Recognition of a bacterial phosphodiesterase by a helical minibinder

The target is a glycerophosphoryl diester phosphodiesterase from Paenibacillaceae. Its binding site is a patch of loops and helices that mixes nonpolar and charged side chains.

The target sequence, which may represent one domain of the protein, is: MRNPCVAHRGWSSLAPENTLSALRLAAEAPDIGWAEIDVQLAGDGTPVLLHDRTLRRTTTGGRREAADLTAEQLGRLDAGSWFSAAYRGEPVPTLAEALREFGGRLRFNIELKRHGGADGLEERVLAAVRDAGMEQRCVLTSFSRGSLLRLRELGGAVPTGLIADSWNGRLPEELRELGCGLLSIDYRALNRERLRRLREAGLRVMAWTIDDYRLIRQHALMDDRLMICTNDPACWREAMRSLPQPHRTWD

The starting binder has 65 residues and meets the site with two helices: MTEKERILLALLDRQDELAHQRKRALQENAATGDGERKEGLGAKVRRLAAQFKEAGVEHNRRAAQ

Structure prediction before any mutation:
């Protein structure tokens, strides 16, 4: 399948981000094989799905942080009403819950979110992935080179990726030094030449976050292996239908 | 394009149409202050979600044939 879709925080244009509801929508779409999710530690050390440093934007938890609450307490918050009353009562899920329910259907780009004092994040995420038997169905990604090196020290059994918000000419070499097989990068940093260099280095690439039909189509035409991370998989599907064959979107 | 491929693409198109209708219903629900209208739109969102799932299940069933 050319240009795989990665549902950004799940199908986040139709359900609250980083919830089981958003992941369920992605899992129910036959041509979506990937979701991206953001992981932090709860106060009891449990990995949970949450993008921001605080609970304020996407939950009823206010200025508190994930580390201020246990996973059970986080699960009792409302993580849906901010998006729509139709999702009132949607919990903050654990990573284990997401992997258990959707790991047989979806592959995951799991972003490790370091917010000060996140001791043990890498160990706990890796343990959850191993406990779910998902080592070959996940890529662990981070902006933090320290996190990526830590994951490598812990055995390197799960593929890793570097997240970058801009291009520099040393990225292919930097990924090699970190042991990363995936570059996750802002789409504005990409062009055909940069994609060719990354491909020749044996690297997979995911462009984020592209929600515009024309930009998705434009980037897909640059490289048929480029993964497209989007909040709106319907837009990706429409763009893929507009491309010349030789590829089908349902494999 | 084979008949099987045409049917599979039509089921994906069906999912896209259902996604569009769901997005509009979610937006309308957020805009209205009428409690009865909000409940009706919530029921519509749930109905559209079920139809979306059904289209995906049917796609997978036909792909396996």
């Amino acid at each position: 399948m050319r240009n795989p879709c990665v549902a950004h925080r799940g199908w986040s244009s139709l359900a609250p981000e980083n919830t089981l509801s958003a992941l369920r929508l992605a899992a129910e779409a036959p041509d979506i094989g990937w979701a991206e999710i953001d992981v932090q530690l709860a106060g009891d050390g449990t990995p949970v799905l949450l993008h921001d440093r605080t609970l304020r934007r996407t939950t009823t938890g206010g200025r508190r942080e994930a580390a201020d609450l246990t996973a059970e307490q986080l699960g009792r918050l409302d993580a849906g009403s901010w998006f729509s009353a139709a999702y009132r009562g949607e919990p903050v899920p654990t990573l284990a819950e997401a992997l258990r329910e959707f790991g047989g259907r979806l592959r995951f780009n799991i972003e490790l979110k370091r917010h000060g004092g996140a001791d043990g994040l890498e160990e706990r995420v890796l343990a959850a992935v191993r406990d779910a038997g998902m080592e070959q169905r996940c890529v662990l990604t981070s902006f933090s080179r320290g996190s990526l090196l830590r994951l490598r020290e812990l055995g390197g059994a799960v593929p890793t990726g570097l997240i970058a918000d801009s291009w520099n000419g040393r990225l292919p070499e930097e990924l090699r030094e970190l042991g990363c097989g995936l570059l996750s990068i802002d789409y504005r940093a990409l062009n055909r030449e940069r994609l060719r260099r990354l491909r020749e280095a044996g690297l997979r690439v995911m462009a984020w976050t592209i929600d515009d039909y024309r930009l998705i189509r434009q980037h897909a035409l640059m490289d048929d292996r480029l993964m497209i991370c989007t909040n709106d998989p319907a837009c990706w599907r429409e763009a893929m239908r507009s491309l010349p064959q030789p590829h089908r979107t349902w494999d | 394009m084979t008949e099987k491929e045409r049917i599979l693409l039509a089921l994906l198109d069906r999912q896209d149409e259902l996604a569009h209708q769901r997005k509009r219903a979610l937006q309308e629900n957020a805009a209205t202050g009428d409690g009865e209208r909000k409940e009706g739109l919530g029921a519509k969102v749930r109905r559209l979600a079920a139809q979306f799932k059904e289209a995906g299940v049917e796609h997978n069933r036909r792909a396996a044939q």

The site includes Trp11 and Leu14, the stretch from Leu25 to Asp31, a loop from Phe83 to Arg88, and the segment from Asp232 to Arg241. All structures and effects described here are computed predictions, and none has been confirmed by experiment. Each variant is made from, and compared with, the working design, meaning the best one so far.

The first variant has arginine in place of Asp13, and predicted binding is greatly reduced. The aspartate, on the binder's first helix, forms a salt bridge with target Arg241. Arginine instead brings one positive charge close to another, and the binder shifts on the target, probably because attraction has turned into repulsion. Asp13 stays.

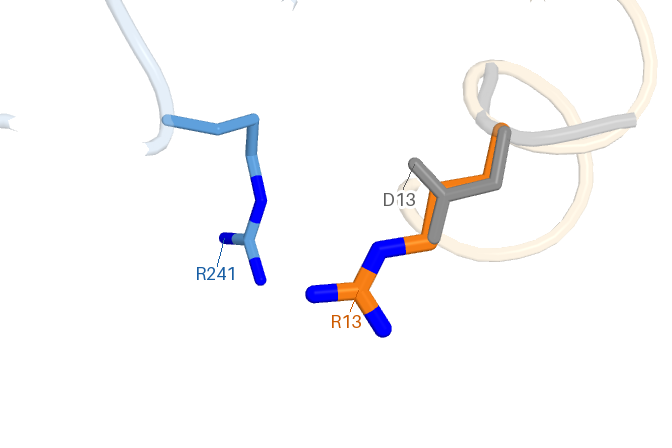
Arginine (orange) in place of binder Asp13 (gray), with target Arg241 (blue). Throughout, dashed lines are the polar contacts of just the one model drawn; the description keeps to bonds found in a majority of the models.

With tryptophan in place of Lys23, the modelled interaction gets much weaker. This first-helix lysine only grazes target Leu14 and Asp232, whereas tryptophan lies against Leu14 and Phr83's ring. Binder Leu26 meanwhile moves from target Leu14 to Tyr87, which suggests that the bulky indole displaces a useful neighbour. The mutation is set aside.

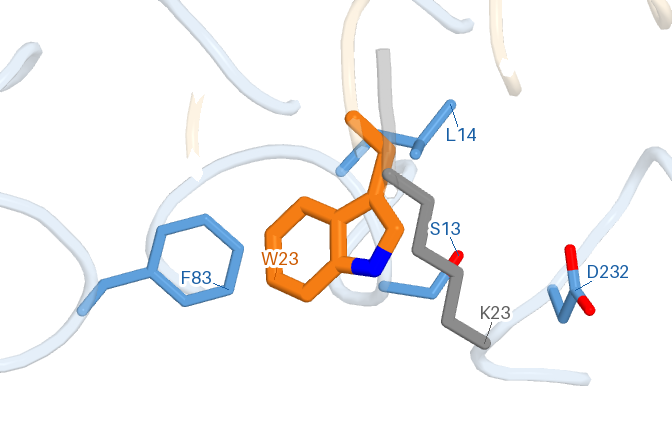
Tryptophan in place of binder Lys23, with target Ser13, Leu14, Phe83 and Asp232.

A variant with arginine in place of Leu26 is expected to be a far weaker binder. The leucine, also on the first helix, rests against target Leu14, and with arginine the binder cannot be placed reliably. A long, charged side chain plausibly suits this nonpolar spot poorly, and leucine is retained.

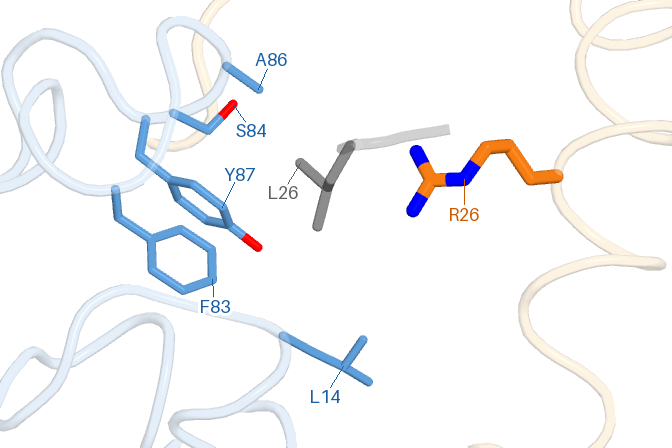
Arginine in place of binder Leu26, overlaid on the working design's pose, with target Leu14, Phe83 and Tyr87.

Serine in place of Asp16 improves predicted binding. In the middle of the first helix, the aspartate touches target Ala234 and forms a salt bridge with Arg237, while serine makes a hydrogen bond to that arginine. A small neutral group may be cheaper to strip of water than a carboxylate, offsetting the lost charge pair. This variant becomes the working design.

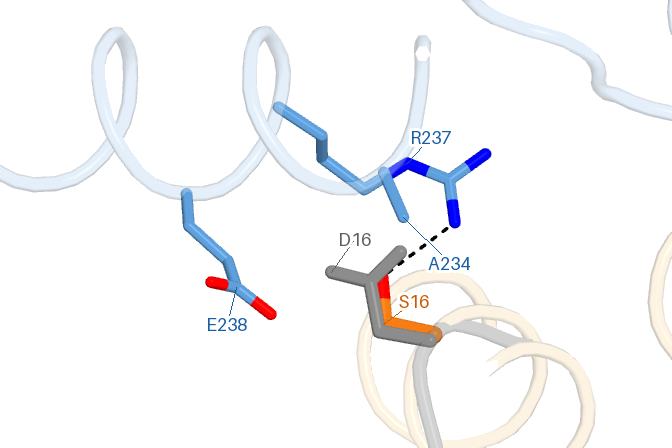
Serine in place of binder Asp16, with target Ala234, Arg237 and Glu238.

Tyrosine in place of His59 leaves predicted binding essentially unchanged. Either ring reaches from the second helix to target Pro30. Aromatic faces commonly stack against proline, and these seem to do so about equally well. The working design is left as it is.

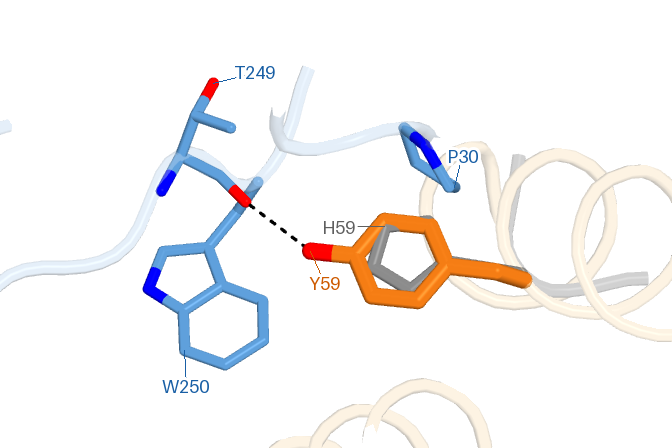
Tyrosine in place of binder His59, with target Pro30, Thr249 and Trp250.

The next variant combines glutamate in place of Asn29 with tyrosine in place of His59, and the modelled interaction gets stronger. Asn29, late in the first helix, only brushes target Ser84 and Ala85, but glutamate hydrogen-bonds to Ser84 and the backbone of Ala85. Binder Val45 also gains contact with target Ala86, and Tyr59 keeps the contact with target Pro30. Since the tyrosine alone makes little difference, the gain probably comes from the glutamate, whose carboxylate can accept hydrogen bonds from the loop. Both mutations are carried forward.

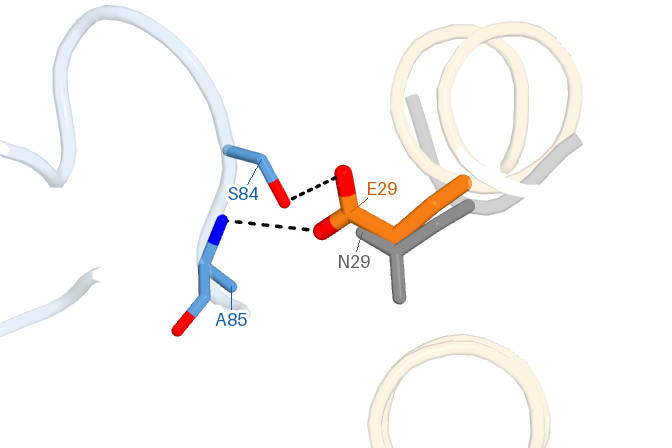
Glutamate in place of binder Asn29, with target Ser84 and Ala85.

Tryptophan in place of Gly42 sharply reduces predicted binding. The glycine, on the second helix, sits just within reach of target Ala86, and the variant has no dependable modelled position on the target. There is probably too little room for an indole between helix and loop, so glycine remains.

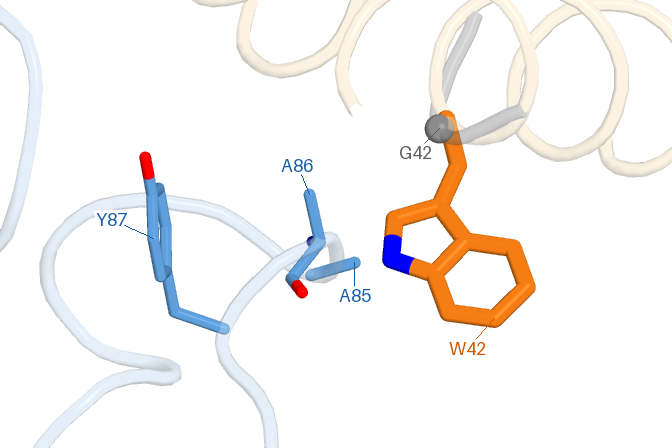
Tryptophan in place of binder Gly42, overlaid on the working design's pose, with target Ala85, Ala86 and Tyr87.

With valine in place of Ala49, the design is expected to be a weaker binder. This second-helix alanine has no consistent target contact, and valine only skims target Tyr87. Binder Arg22 gains a hydrogen bond to the backbone of target Leu14, while binder Lys23 loses contact with that residue. These exchanges do not clearly explain the result, although valine's lower helix propensity may contribute. Alanine is kept.

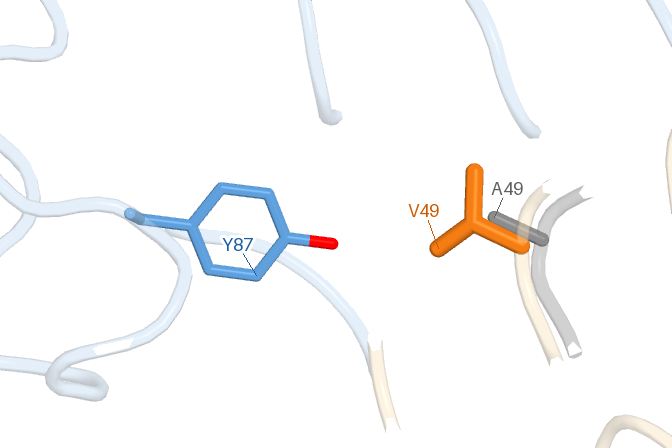
Valine in place of binder Ala49, with target Tyr87.

Arginine in place of Lys53 makes no appreciable difference to predicted binding. Both side chains extend from the second helix to lie against target Glu28, and arginine adds a salt bridge. Charge pairs compete with water, which may be why this one brings no net benefit. The working design keeps lysine.

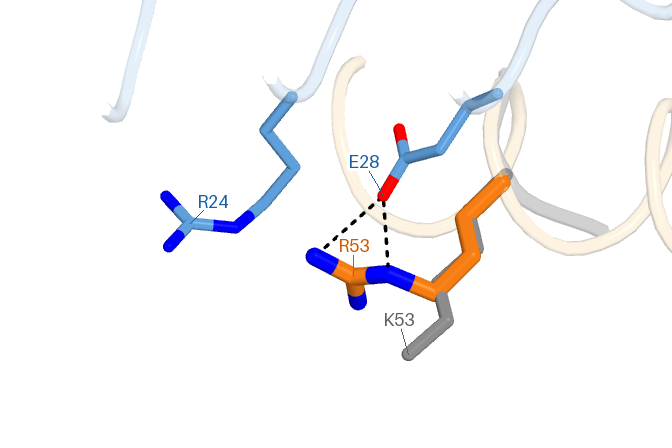
Arginine in place of binder Lys53, with target Arg24 and Glu28.

With tryptophan in place of Gly56, the modelled interaction is about as strong as before. Glycine makes only glancing contact with target Glu28 and Pro30, whereas tryptophan settles against both. This part of the second helix apparently has room for a large ring but gains little from it, and the mutation is not adopted.

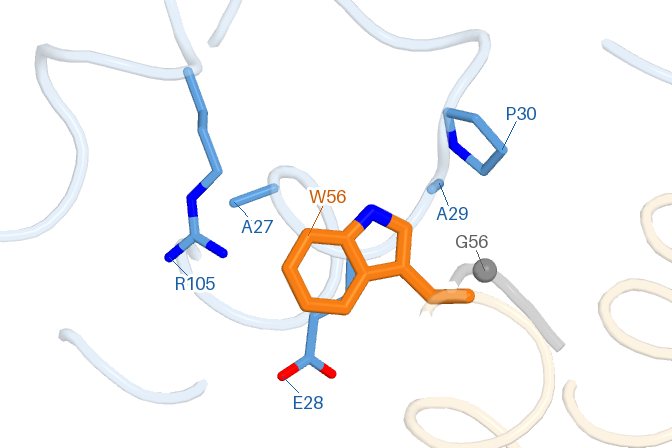
Tryptophan in place of binder Gly56, with target Ala27 to Pro30 and Arg105.

Methionine in place of Ala19 reduces predicted binding. From the first helix, alanine lightly touches target Trp11, Leu14 and Ala234, and methionine presses against them. Binder Phe52 gains contact with target Ala29, but binder Arg22 loses its contact with target Leu14. The longer side chain may crowd the interface despite its nonpolar surroundings. Ala19 stays.

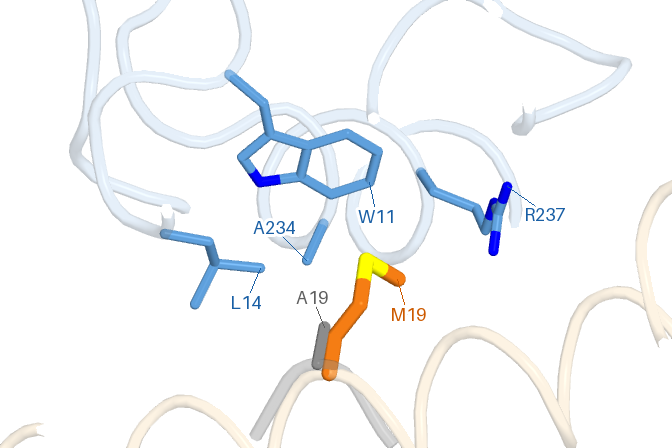
Methionine in place of binder Ala19, with target Trp11, Leu14, Ala234 and Arg237.

Tyrosine in place of Asp13 makes the modelled interaction far weaker. The charge that pairs with target Arg241 is gone, and no reliable arrangement of the complex emerges. Since neutral tyrosine and positive arginine both fare badly, the negative charge itself appears to matter, and aspartate is retained.

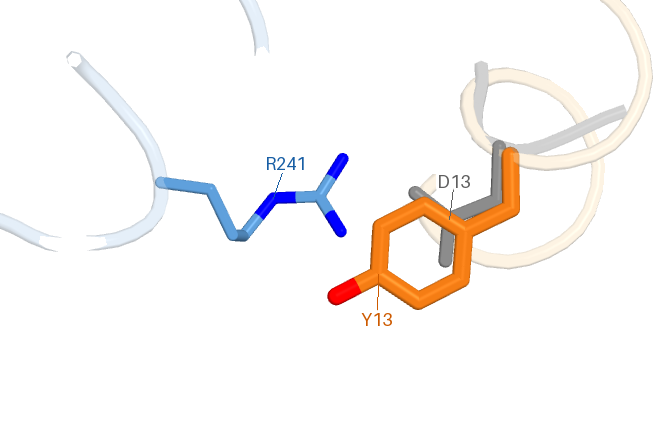
Tyrosine in place of binder Asp13, overlaid on the working design's pose, with target Arg241.

A variant with tyrosine in place of Leu9 and arginine in place of Tyr59 is expected to bind much more weakly. On the first helix, Tyr9 keeps the leucine's contact with target Arg241 and adds Trp250, while on the second, Arg59 still meets target Pro30. Binder Gln15 gains contact with target Ala29, binder Arg22 hydrogen-bonds to the backbone of target Leu14, and binder Lys23 loses touch with that leucine. The contacts offer no clear cause, and neither mutation can be blamed alone. Both are dropped.

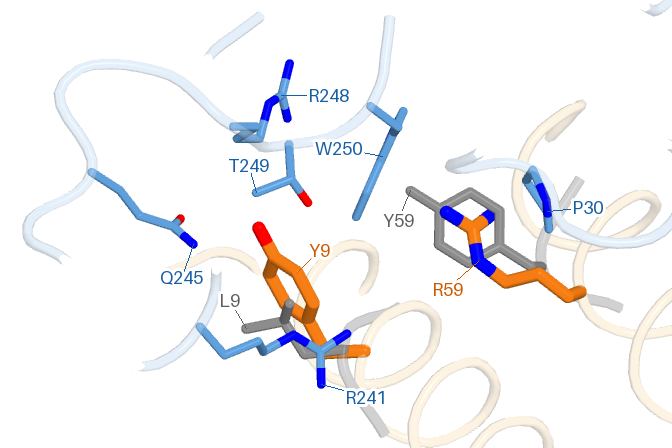
Tyrosine in place of binder Leu9 and arginine in place of binder Tyr59, with target residues including Pro30, Arg241 and Trp250.

With arginine in place of Ala19, predicted binding falls steeply. Alanine fits beside target Trp11, Leu14 and Ala234, but the arginine variant cannot be positioned with any certainty. Together with the methionine result, this suggests a tight, nonpolar space where bulk is costly and charged bulk more so. Alanine again remains.

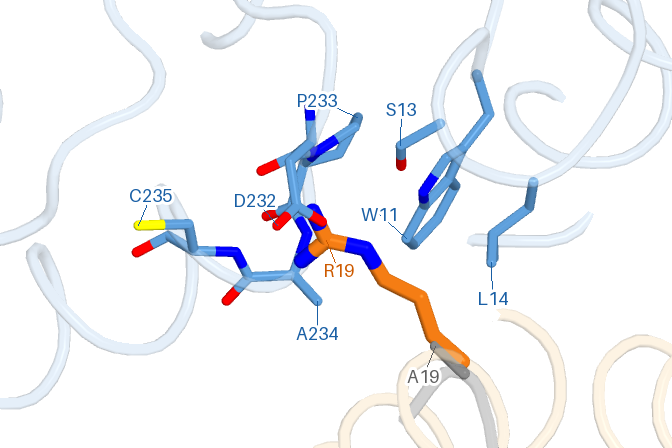
Arginine in place of binder Ala19, overlaid on the working design's pose, with target residues including Trp11, Leu14 and Ala234.

Asparagine in place of Glu5, together with methionine in place of Gln15, weakens the modelled interaction. Both lie on the first helix, where position 5 has no lasting target contact before or after. Gln15 hydrogen-bonds to target Arg237 and the backbone of Glu28, and methionine trades these bonds for nonpolar contact with target Ala29 and Pro30. Binder Ala19 gains contact with target Trp11, but the backbone of binder Leu12 loses its hydrogen bond to target Arg237. The lost polar network is a plausible cause, though the mutations are not tested separately. Neither is kept.

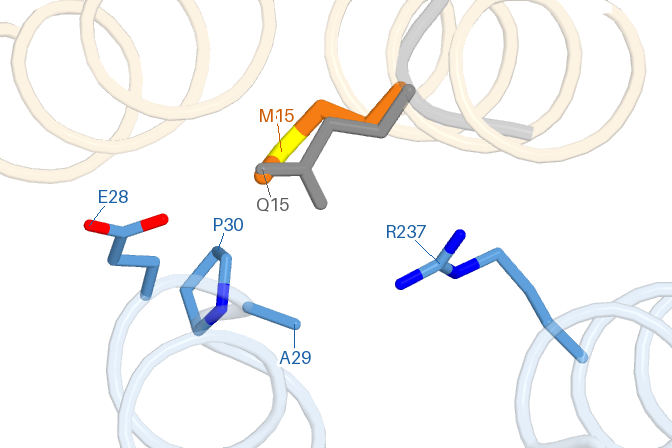
Methionine in place of binder Gln15, with target Glu28, Ala29, Pro30 and Arg237.

Valine in place of Leu26 greatly reduces predicted binding. In the working design the leucine spans target Leu14 and Phe83, whereas the shorter valine reaches only Phe83. Added contact between binder Glu29 and target Ala85 does not compensate. The position seems to need reach as well as nonpolar character, and leucine stays.

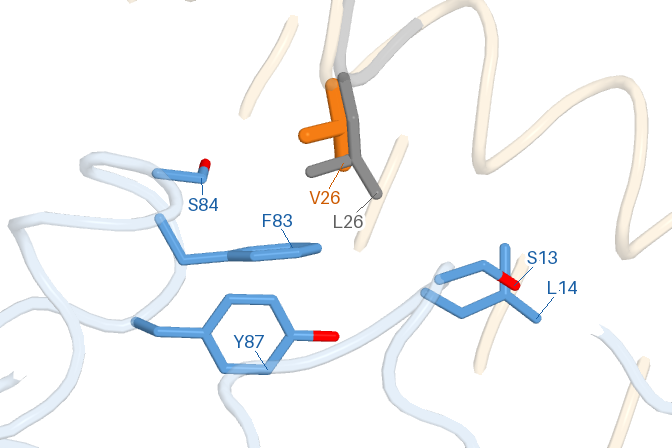
Valine in place of binder Leu26, with target residues including Leu14, Phe83 and Tyr87.

With alanine in place of Arg22, the design is expected to be a stronger binder. This first-helix arginine lies along target Leu14 and Leu25 and hydrogen-bonds to Tyr87, while alanine scarcely reaches Leu14. Binder Lys23 also loses contact with that leucine. On the second helix, however, Glu39 gains a salt bridge with target Arg88, and Arg46 comes against target Ala86. Removing the long side chain may let this helix sit better on the loop. The variant becomes the working design.

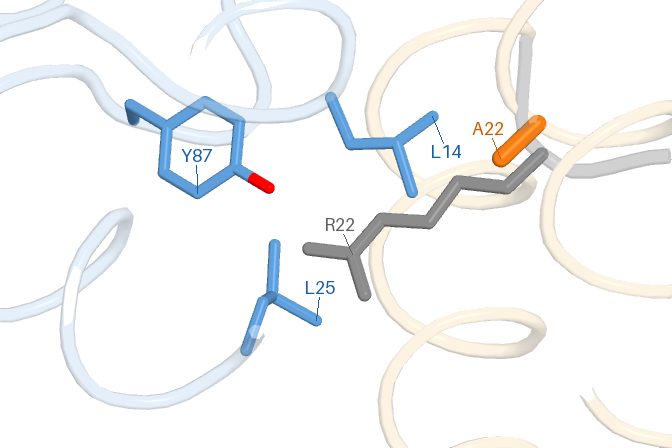
Alanine in place of binder Arg22, with target Leu14, Leu25 and Tyr87.

Histidine in place of Glu29 makes the modelled interaction weaker. The ring rests on target Ala85 but lacks the glutamate's hydrogen bonds to Ser84 and the Ala85 backbone. Binder Glu39 also loses its bridge to target Arg88, and binder Val45 and Arg46 part from target Ala86. Glutamate thus appears to secure the wider contact with this loop, and it is retained.

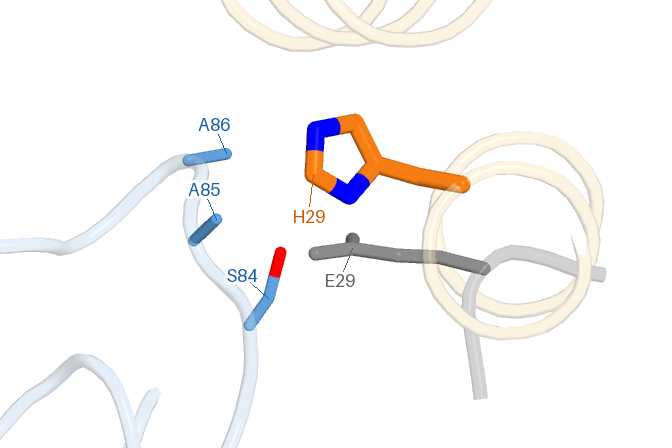
Histidine in place of binder Glu29, with target Ser84, Ala85 and Ala86.

The best design overall has serine in place of Asp16, alanine in place of Arg22, glutamate in place of Asn29 and tyrosine in place of His59. Its interface is modelled with confidence, and its predicted binding is greatly improved over the start.

Its sequence is: MTEKERILLALLDRQSELAHQAKRALQEEAATGDGERKEGLGAKVRRLAAQFKEAGVEYNRRAAQ

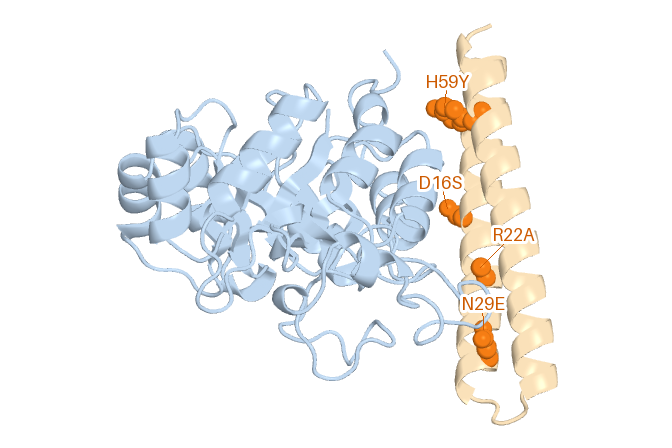
The final complex, with the target in pale blue, the binder in pale orange and the side chains that differ from the start as orange spheres.

Against this target, the predictions favor a first helix with an acidic residue at 13 for target Arg241, leucine at 26 across target Leu14 and Phe83, and glutamate at 29 for target Ser84 and Ala85. Near target Arg237 they favor serine at 16 and, less certainly, glutamine at 15. Binder Leu12, against target Pro30, Asp31 and Arg237, and binder Phe52, against target Trp11, Leu25 and Glu28, supply further packing, though neither is varied. The final model also pairs binder His20 with target Glu238 and binder Lys23 with target Asp232, while binder Glu39, Val45 and Arg46 engage the target loop from Ala85 to Arg88. Histidine and tyrosine serve about equally at binder position 59.

Small residues are favored at binder positions 19, 22, 42 and 49. The predictions argue against adding bulk there or placing tryptophan at 23, against removing the negative charge at 13, and against shortening or charging the side chain at 26. Extra contact at 53 or 56 is tolerated but brings no predicted gain.